Client: The target is a bacterial TolC family protein: SISVATFYLQVIAAKKQIEIAEVQILQTKTQLAFTRKRVDAGALPELNAAEIEAQLARDTTTLVNAQASYEQALIQLKAAINLDMATPFE

The starting nanobody, numbered sequentially, is: QVQLVESGGGLVQSGDSLRLSCTASGRKISFMTMGWYRQAPGKRRELVADIFISGRTYYADSVKGRFTISRDNTKDTVYLQMNSLKPEDTAVYYCNAISSSNGQAYWGKGTQVTVSS

In silico complex, binder last:
């Protein structure tokens, strides 16, 4: 039905937002690993690693929000499928 | 609440393989980013590998090519296949999950991996 199709598209969109957030976290983790090697070698101050750790915390919050949206979209889709299956066809 | 239980640790020789398992309860891992961390005595806990909801993975440079993270959503279990183990891999290995419903990070109690020369 139209409701099921709409919620399905919402699940697709939400999953895409998760993938975007995951890519950002991977980039930030790569930056952090690189910076920590330089800090451990004495080439950079600890502040540089701390700044990237703060960025990683923000990126993690973004991922968590995207995960919550995806879960919510799936719940809505399942509910729509159950209602559609229980309703006489049109 | 999410509970994580690690298993599969033990004492092995350099060059051996070992497979760690982490079983989650309280929430489906299909909604959580899962990972493995490790901590050797006197060192800070470090990331070993992540597996994201999409299936995308990330590995620390020190384990790339030797370790593989994977998951089985039907069993709510994440695996760490550790090949070509070195004494430097000796650590307590912890399973980690970030739940989408409340943003909380969950940790297992850890499983000891000891690699002798």
């Amino acid at each position: 039905s139209i409701s099921v199709a709409t919620f399905y598209l919402q699940v697709i969109a939400a999953k895409k937002q998760i993938e975007i957030a995951e890519v950002q976290i991977l980039q930030t983790k790569t930056q952090l690993a690189f910076t920590r090697k330089r800090v451990d070698a004495g080439a950079l101050p600890e502040l540089n690693a701390a700044e990237i750790e703060a960025q990683l915390a923000r990126d993690t919050t973004t991922l968590v929000n995207a995960q919550a949206s995806y879960e919510q979209a799936l719940i809505q889709l399942k509910a729509a499928i159950n209602l559609d299956m229980a309703t006489p066809f049109e | 609440q999410v509970q994580l239980v690690e298993s599969g640790g033990g004492l092995v020789q350099s060059g051996d393989s070992l497979r760690l398992s982490c079983t989650a309860s309280g929430r489906k891992i299909s909604f959580m980013t899962m990972g493995w961390y490790r901590q050797a005595p006197g060192k800070r806990r470090e990331l070993v590998a992540d597996i994201f909801i999409s299936g995308r993975t990330y590995y620390a440079d020190s384990v790339k090519g030797r370790f593989t993270i994977s998951r089985d959503n039907t069993k709510d279990t994440v695996y760490l296949q550790m090949n070509s183990l070195k004494p430097e891999d000796t650590a307590v290995y912890y399973c980690n999950a970030i739940s989408s419903s409340n943003g909380q990070a969950y940790w297992g109690k850890g499983t000891q991996v000891t690699v002798s020369s």

Consultant: All structures and outcomes here come from computational prediction, with no experimental check.

Client: Is this binder improved by F to E at position 31?

Consultant: It appears not; predicted binding worsens sharply. In CDR1, F31 rests against the target's Y70, E71 and L74, while glutamate finds no lasting contact. Losing the ring and placing a negative charge near the target's E71 probably both hurt.

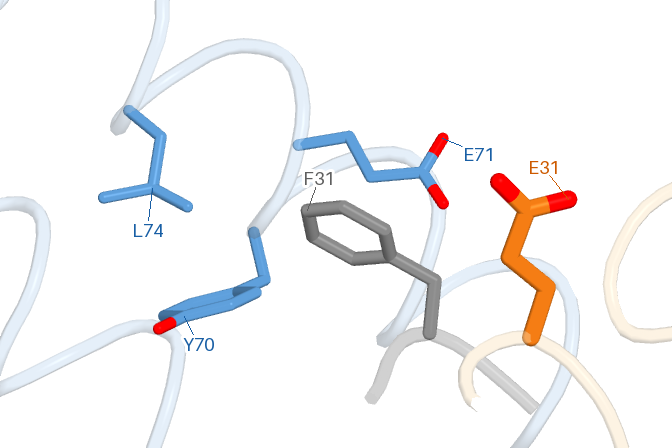
F to E at position 31 near the target's Y70, E71 and L74, with the old side chain gray, the new one orange and target residues blue. The close-ups each come from a single predicted structure, whose polar contacts are dashed; some don't hold up in repeat predictions, and the text doesn't count them.

Client: What's the verdict on S to T at position 54?

Consultant: Favourable: predicted binding improves. This CDR2 serine hydrogen bonds to the target's E22 through both backbone and side chain. Threonine keeps those bonds and also packs against E22, plausibly thanks to its extra methyl group. The binder's I98 gains a backbone hydrogen bond to the target's Q67 too. T54 joins the parent sequence.

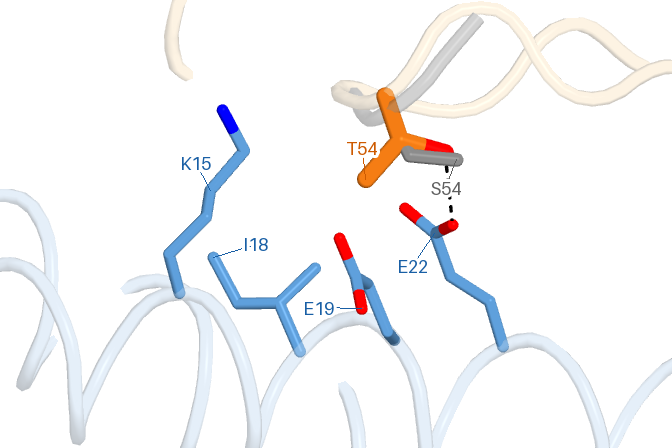
S to T at position 54, with the target's I18, E19 and E22.

Client: Where does a variant with T to V at position 33, F to L at 52 and S to A at 99 land relative to the parent sequence?

Consultant: Far below it, with no reliable pose predicted. The swaps remove T33's hydroxyl, which bonds to the target's Q67, and F52's ring, which lies against the target's E22, I25 and L63. S99 only grazes the target. I can't separate their effects.

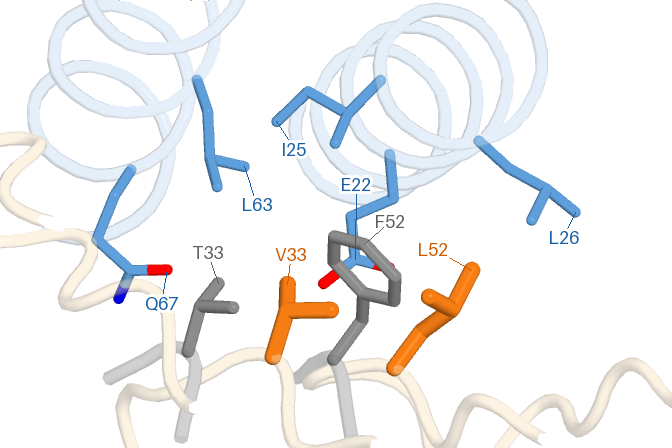
F to L at position 52 and T to V at 33, with the target's E22, I25, L63 and Q67.

Client: Is the binder improved by T to V at position 33, F to L at 52 and S to A at 100?

Consultant: It appears not; modelled binding is much weaker. The binder shifts, with V33 and L52 both against the target's E22. A100, in CDR3, touches the target's L63 and Q67 but cannot make serine's hydrogen bond to E71. The binder's R27 and F31 lose hold of E71 as well.

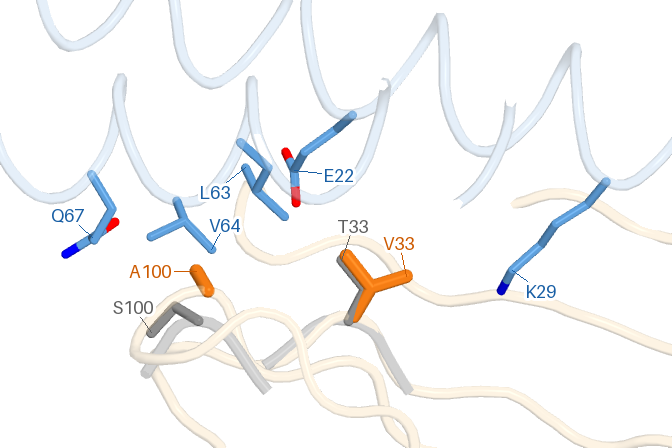
S to A at position 100 and T to V at 33 near the target's E22, L63 and Q67, with the old binder laid onto the new pose.

Client: What's the verdict on T to N at position 54, S to I at 99 and S to Y at 100?

Consultant: Strongly unfavourable, with no trustworthy pose predicted. T54's fit against the target's E22 and S100's bond to E71 are both at stake. The bulkier CDR3 residues may also crowd the target's helix, but any of these swaps could be responsible.

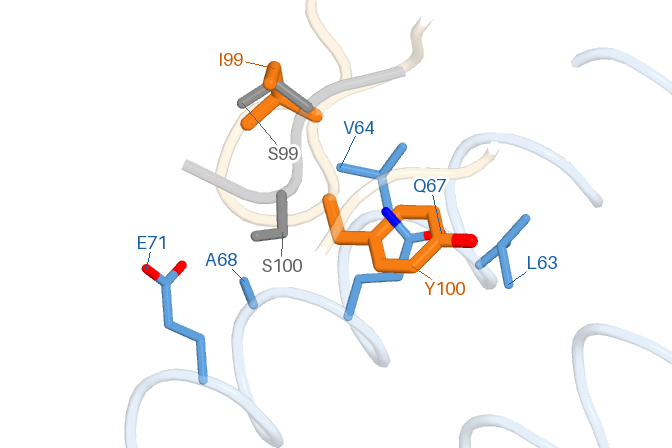
S to Y at position 100 and S to I at 99, laid onto the earlier pose near the target's V64, Q67 and E71.

Client: Where does F to I at position 52 land?

Consultant: Far below the parent sequence in the predictions, without a dependable pose. Isoleucine is hydrophobic too, but shorter and branched near the backbone, so it may fail to span the target's E22, I25 and L63 as the ring does.

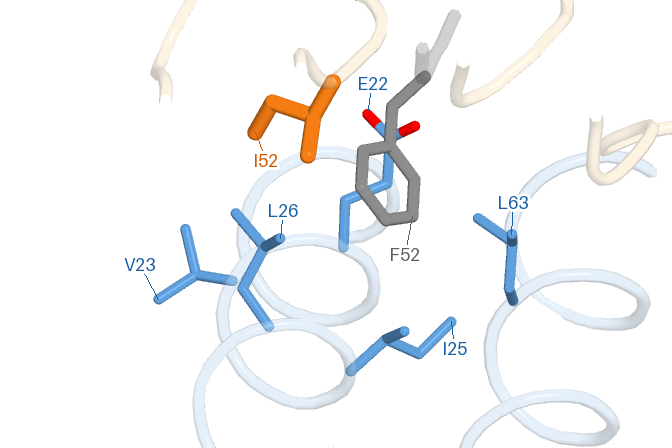
F to I at position 52, with the target's E22, I25 and L63.

Client: Is the binder improved by F to L at position 52 alone?

Consultant: It appears not; predicted binding falls steeply. Leucine keeps the target's E22 but loses I25 and L63. The binder shifts, giving up R27's salt bridge to the target's E71 and F31's packing on Y70 and E71. In this parent sequence, the ring seems to hold the pose in place.

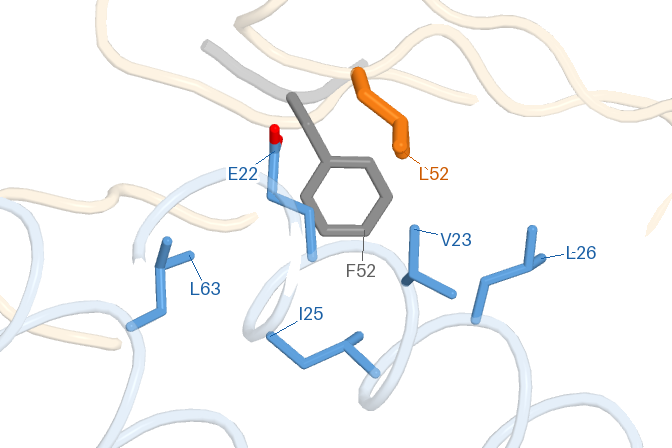
F to L at position 52, with the target's E22, I25 and L63.

Client: What's the verdict on F to W at position 31, F to Y at 52 and Y to D at 58?

Consultant: Unfavourable: expected binding is far weaker, and no pose is convincing. Two packed rings grow, while Y58, which lies against the target's L26 and K29, becomes small and charged. No single swap can be blamed.

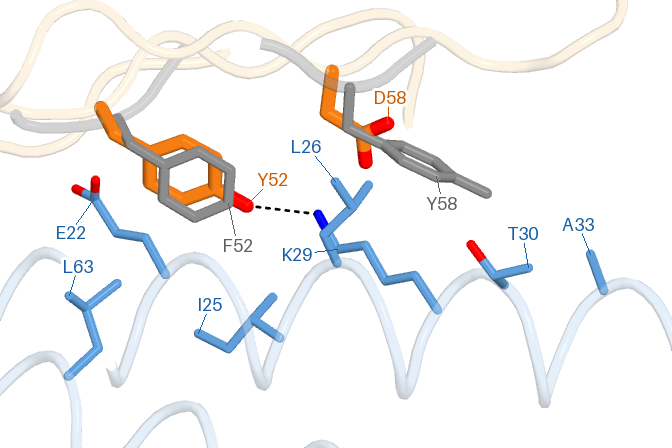
F to Y at position 52 and Y to D at 58, with the target's E22, I25, L26 and K29.

Client: Where does R to K at position 27, with R to G at 56 and S to N at 99, land?

Consultant: Far below the parent sequence, with no credible pose predicted. The binder's R27 and R56 form salt bridges to the target's E71 and E22 respectively. Lysine keeps a charge, but glycine offers neither that nor R56's packing against the target's L26. That may matter, though this trial doesn't isolate it.

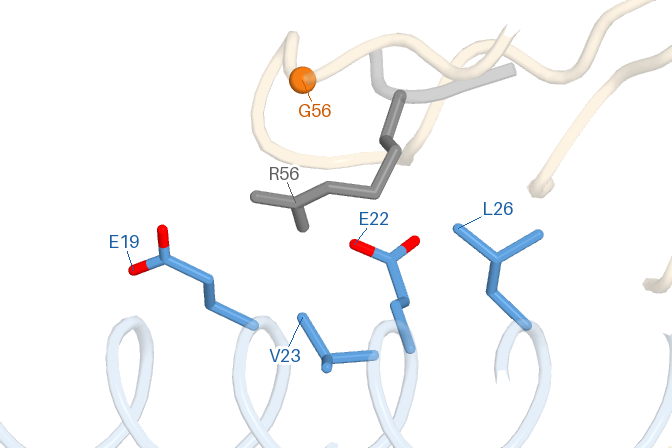
R to G at position 56, with the target's E19, E22 and L26.

Client: Is the binder improved by M to V at position 32, T to V at 33 and F to L at 52?

Consultant: It appears so; predicted binding strengthens. M32 only brushes the target's Q67, whereas V32 nestles against L63, V64 and Q67. L52 covers the target's E22, I25 and L26, and V33 makes only glancing contact. The binder's R27 and F31 let go of E71, and F31 of Y70.

Since the swaps at 33 and 52 fare badly in other combinations, I infer that V32 compensates, perhaps by taking over L63 from the lost ring, though it isn't tested alone. All three enter the parent sequence.

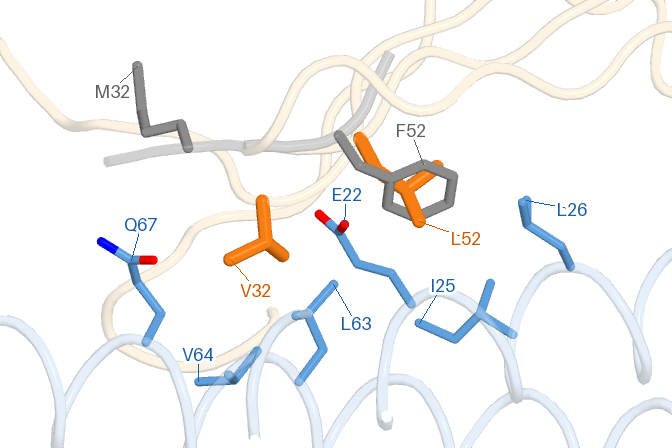
F to L at position 52 and M to V at 32, with the target's E22, I25, L26, L63, V64 and Q67.

Client: What's the verdict on L to H at position 52, T to D at 57 and S to E at 100?

Consultant: Very unfavourable, with no reliable pose predicted. Polar histidine replaces leucine against the target's I25 and L26. T57 and S100 have only marginal contacts, but making them acidic could repel this glutamate-rich face. The effects can't be untangled.

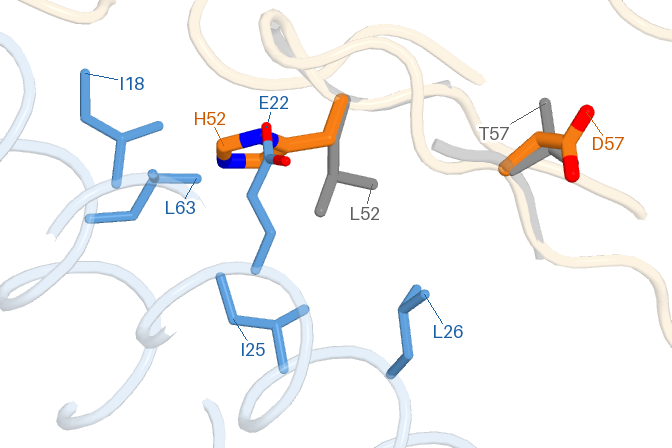
L to H at position 52 and T to D at 57, laid onto the earlier pose near the target's E22, I25 and L26.

Client: Where does Y to Q at position 58 land?

Consultant: Below the parent sequence in predicted binding. Glutamine touches the target's L26 and hydrogen bonds to T30, but gives up tyrosine's packing on K29. The binder's L47 also loses K29, and V32 loses the target's V64. A ring against lysine's long carbon chain seems worth more than the new bond.

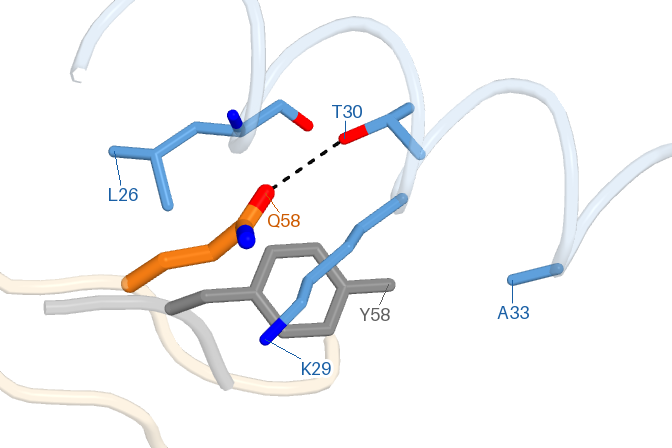
Y to Q at position 58, with the target's L26, K29 and T30.

Client: Is the binder improved by V to K at position 32, R to K at 56 and T to S at 57?

Consultant: It appears not; predicted binding drops greatly, leaving the pose uncertain. A long, charged lysine probably suits the target's L63 and V64 poorly. However, the swap at 56 may also disturb arginine's contacts with the target's E19, E22 and L26.

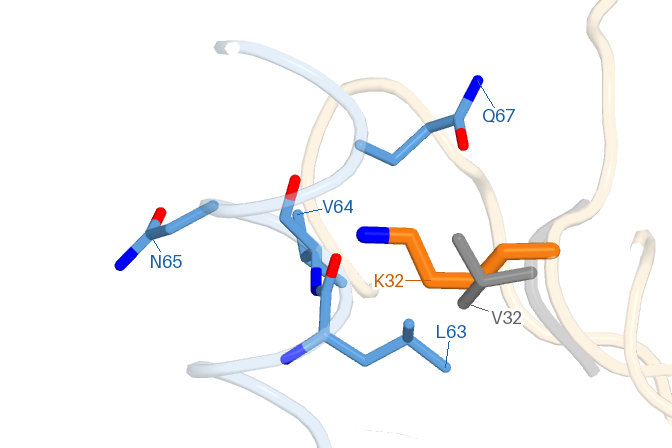
V to K at position 32, laid onto the earlier pose near the target's L63, V64 and Q67.

Client: What's the verdict on L to Y at position 52?

Consultant: Unfavourable, with weaker predicted binding. Tyrosine keeps leucine's contacts, reaches the target's L63 and hydrogen bonds to K29. Yet the binder's I53 and T54 lose their backbone hydrogen bonds to the target's E22. The larger side chain may nudge CDR2 out of place.

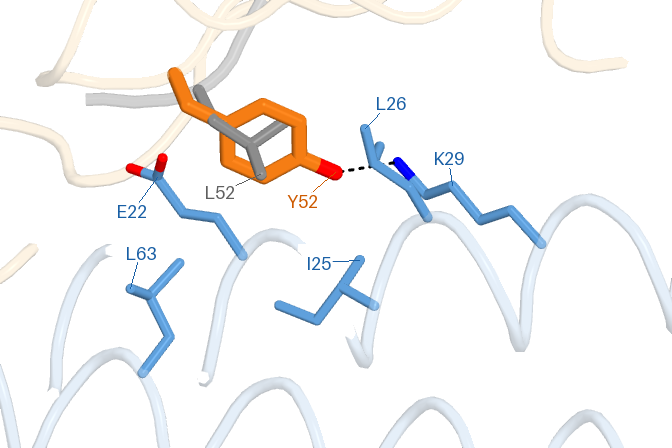
L to Y at position 52, with the target's E22, I25, L26, K29 and L63.

Client: Where does T to P at position 54 land?

Consultant: Far below the parent sequence, with no dependable pose predicted. Proline has neither a backbone NH nor a hydroxyl, so it cannot donate threonine's hydrogen bonds to the target's E22. It may distort the loop too.

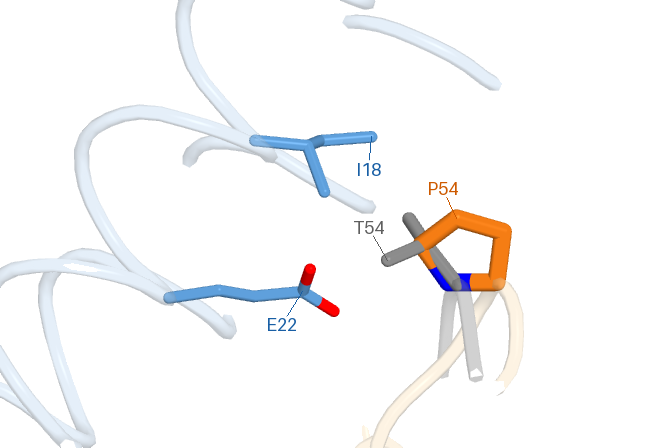
T to P at position 54, laid onto the earlier pose near the target's I18 and E22.

Client: Is the binder improved by L to R at position 52, I to V at 53 and S to T at 100?

Consultant: It appears not; modelled binding is far poorer, and no pose is convincing. Arginine brings charge and bulk to the target's I25 and L26, while valine shortens a side chain resting on Q67. S100 is peripheral here. Arginine is my suspect, but it isn't isolated.

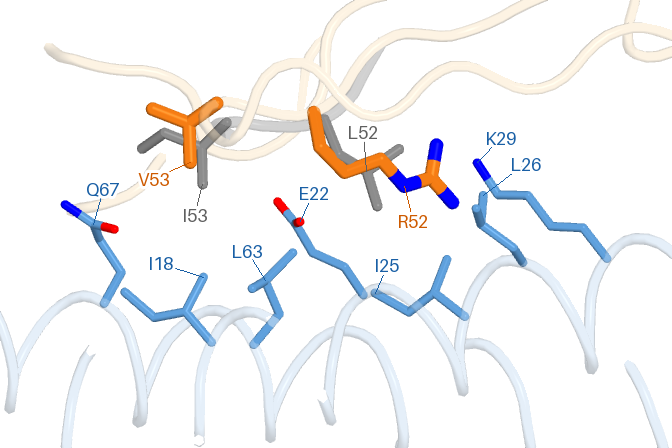
L to R at position 52 and I to V at 53, laid onto the earlier pose near the target's E22, I25, L26 and Q67.

Client: What's the verdict on I to T at position 53?

Consultant: Unfavourable: predicted binding weakens. The backbone hydrogen bond to the target's E22 survives, but isoleucine's packing on Q67 goes, as does the binder's V32 contact with V64. Threonine is probably too small and polar here.

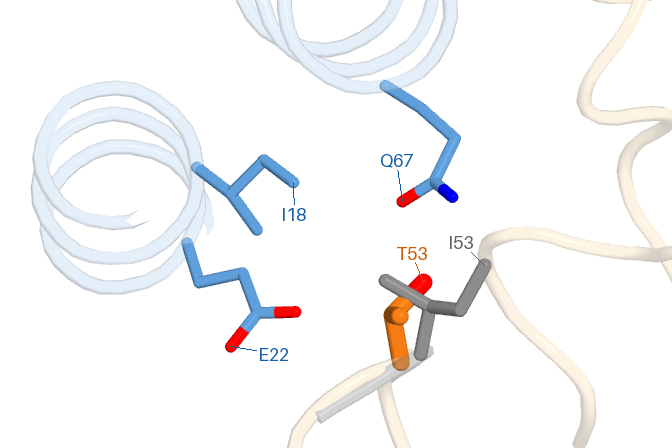
I to T at position 53, with the target's I18, E22 and Q67.

Client: Which design is best overall?

Consultant: The one carrying V32, V33, L52 and T54, which has a confidently modelled interface and is predicted to bind far better than the start: QVQLVESGGGLVQSGDSLRLSCTASGRKISFVVMGWYRQAPGKRRELVADILITGRTYYADSVKGRFTISRDNTKDTVYLQMNSLKPEDTAVYYCNAISSSNGQAYWGKGTQVTVSS

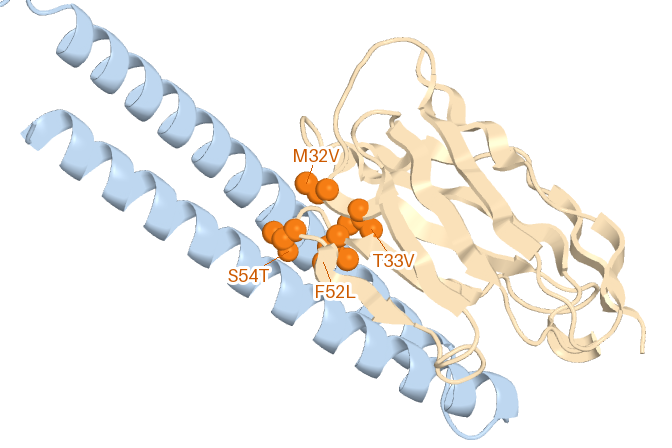
The final complex, with the target pale blue, the binder pale orange and side chains that differ from the start as orange spheres.

Client: What does this target want from a binder?

Consultant: The predictions favour a CDR2 that grips the target's E22, using backbone hydrogen bonds from positions 53 and 54, threonine's hydroxyl at 54 and arginine's charge at 56. They favour nonpolar packing around it: valine at 32 on the target's L63 and V64, leucine at 52 on I25 and L26, isoleucine at 53 on Q67 and tyrosine at 58 on K29.

In the framework, the binder's D50 pairs with the target's K29, L47 packs against it, and R44 pairs with D40 and E46, although no trial varies these.

The predictions disfavour proline at 54, small polar replacements at 53 or 58, glutamate at 31 in the starting design, and extra contacts gained at the expense of the backbone bonds to E22. Position 52 depends on its neighbours: leucine is favoured only in combination with valines at 32 and 33.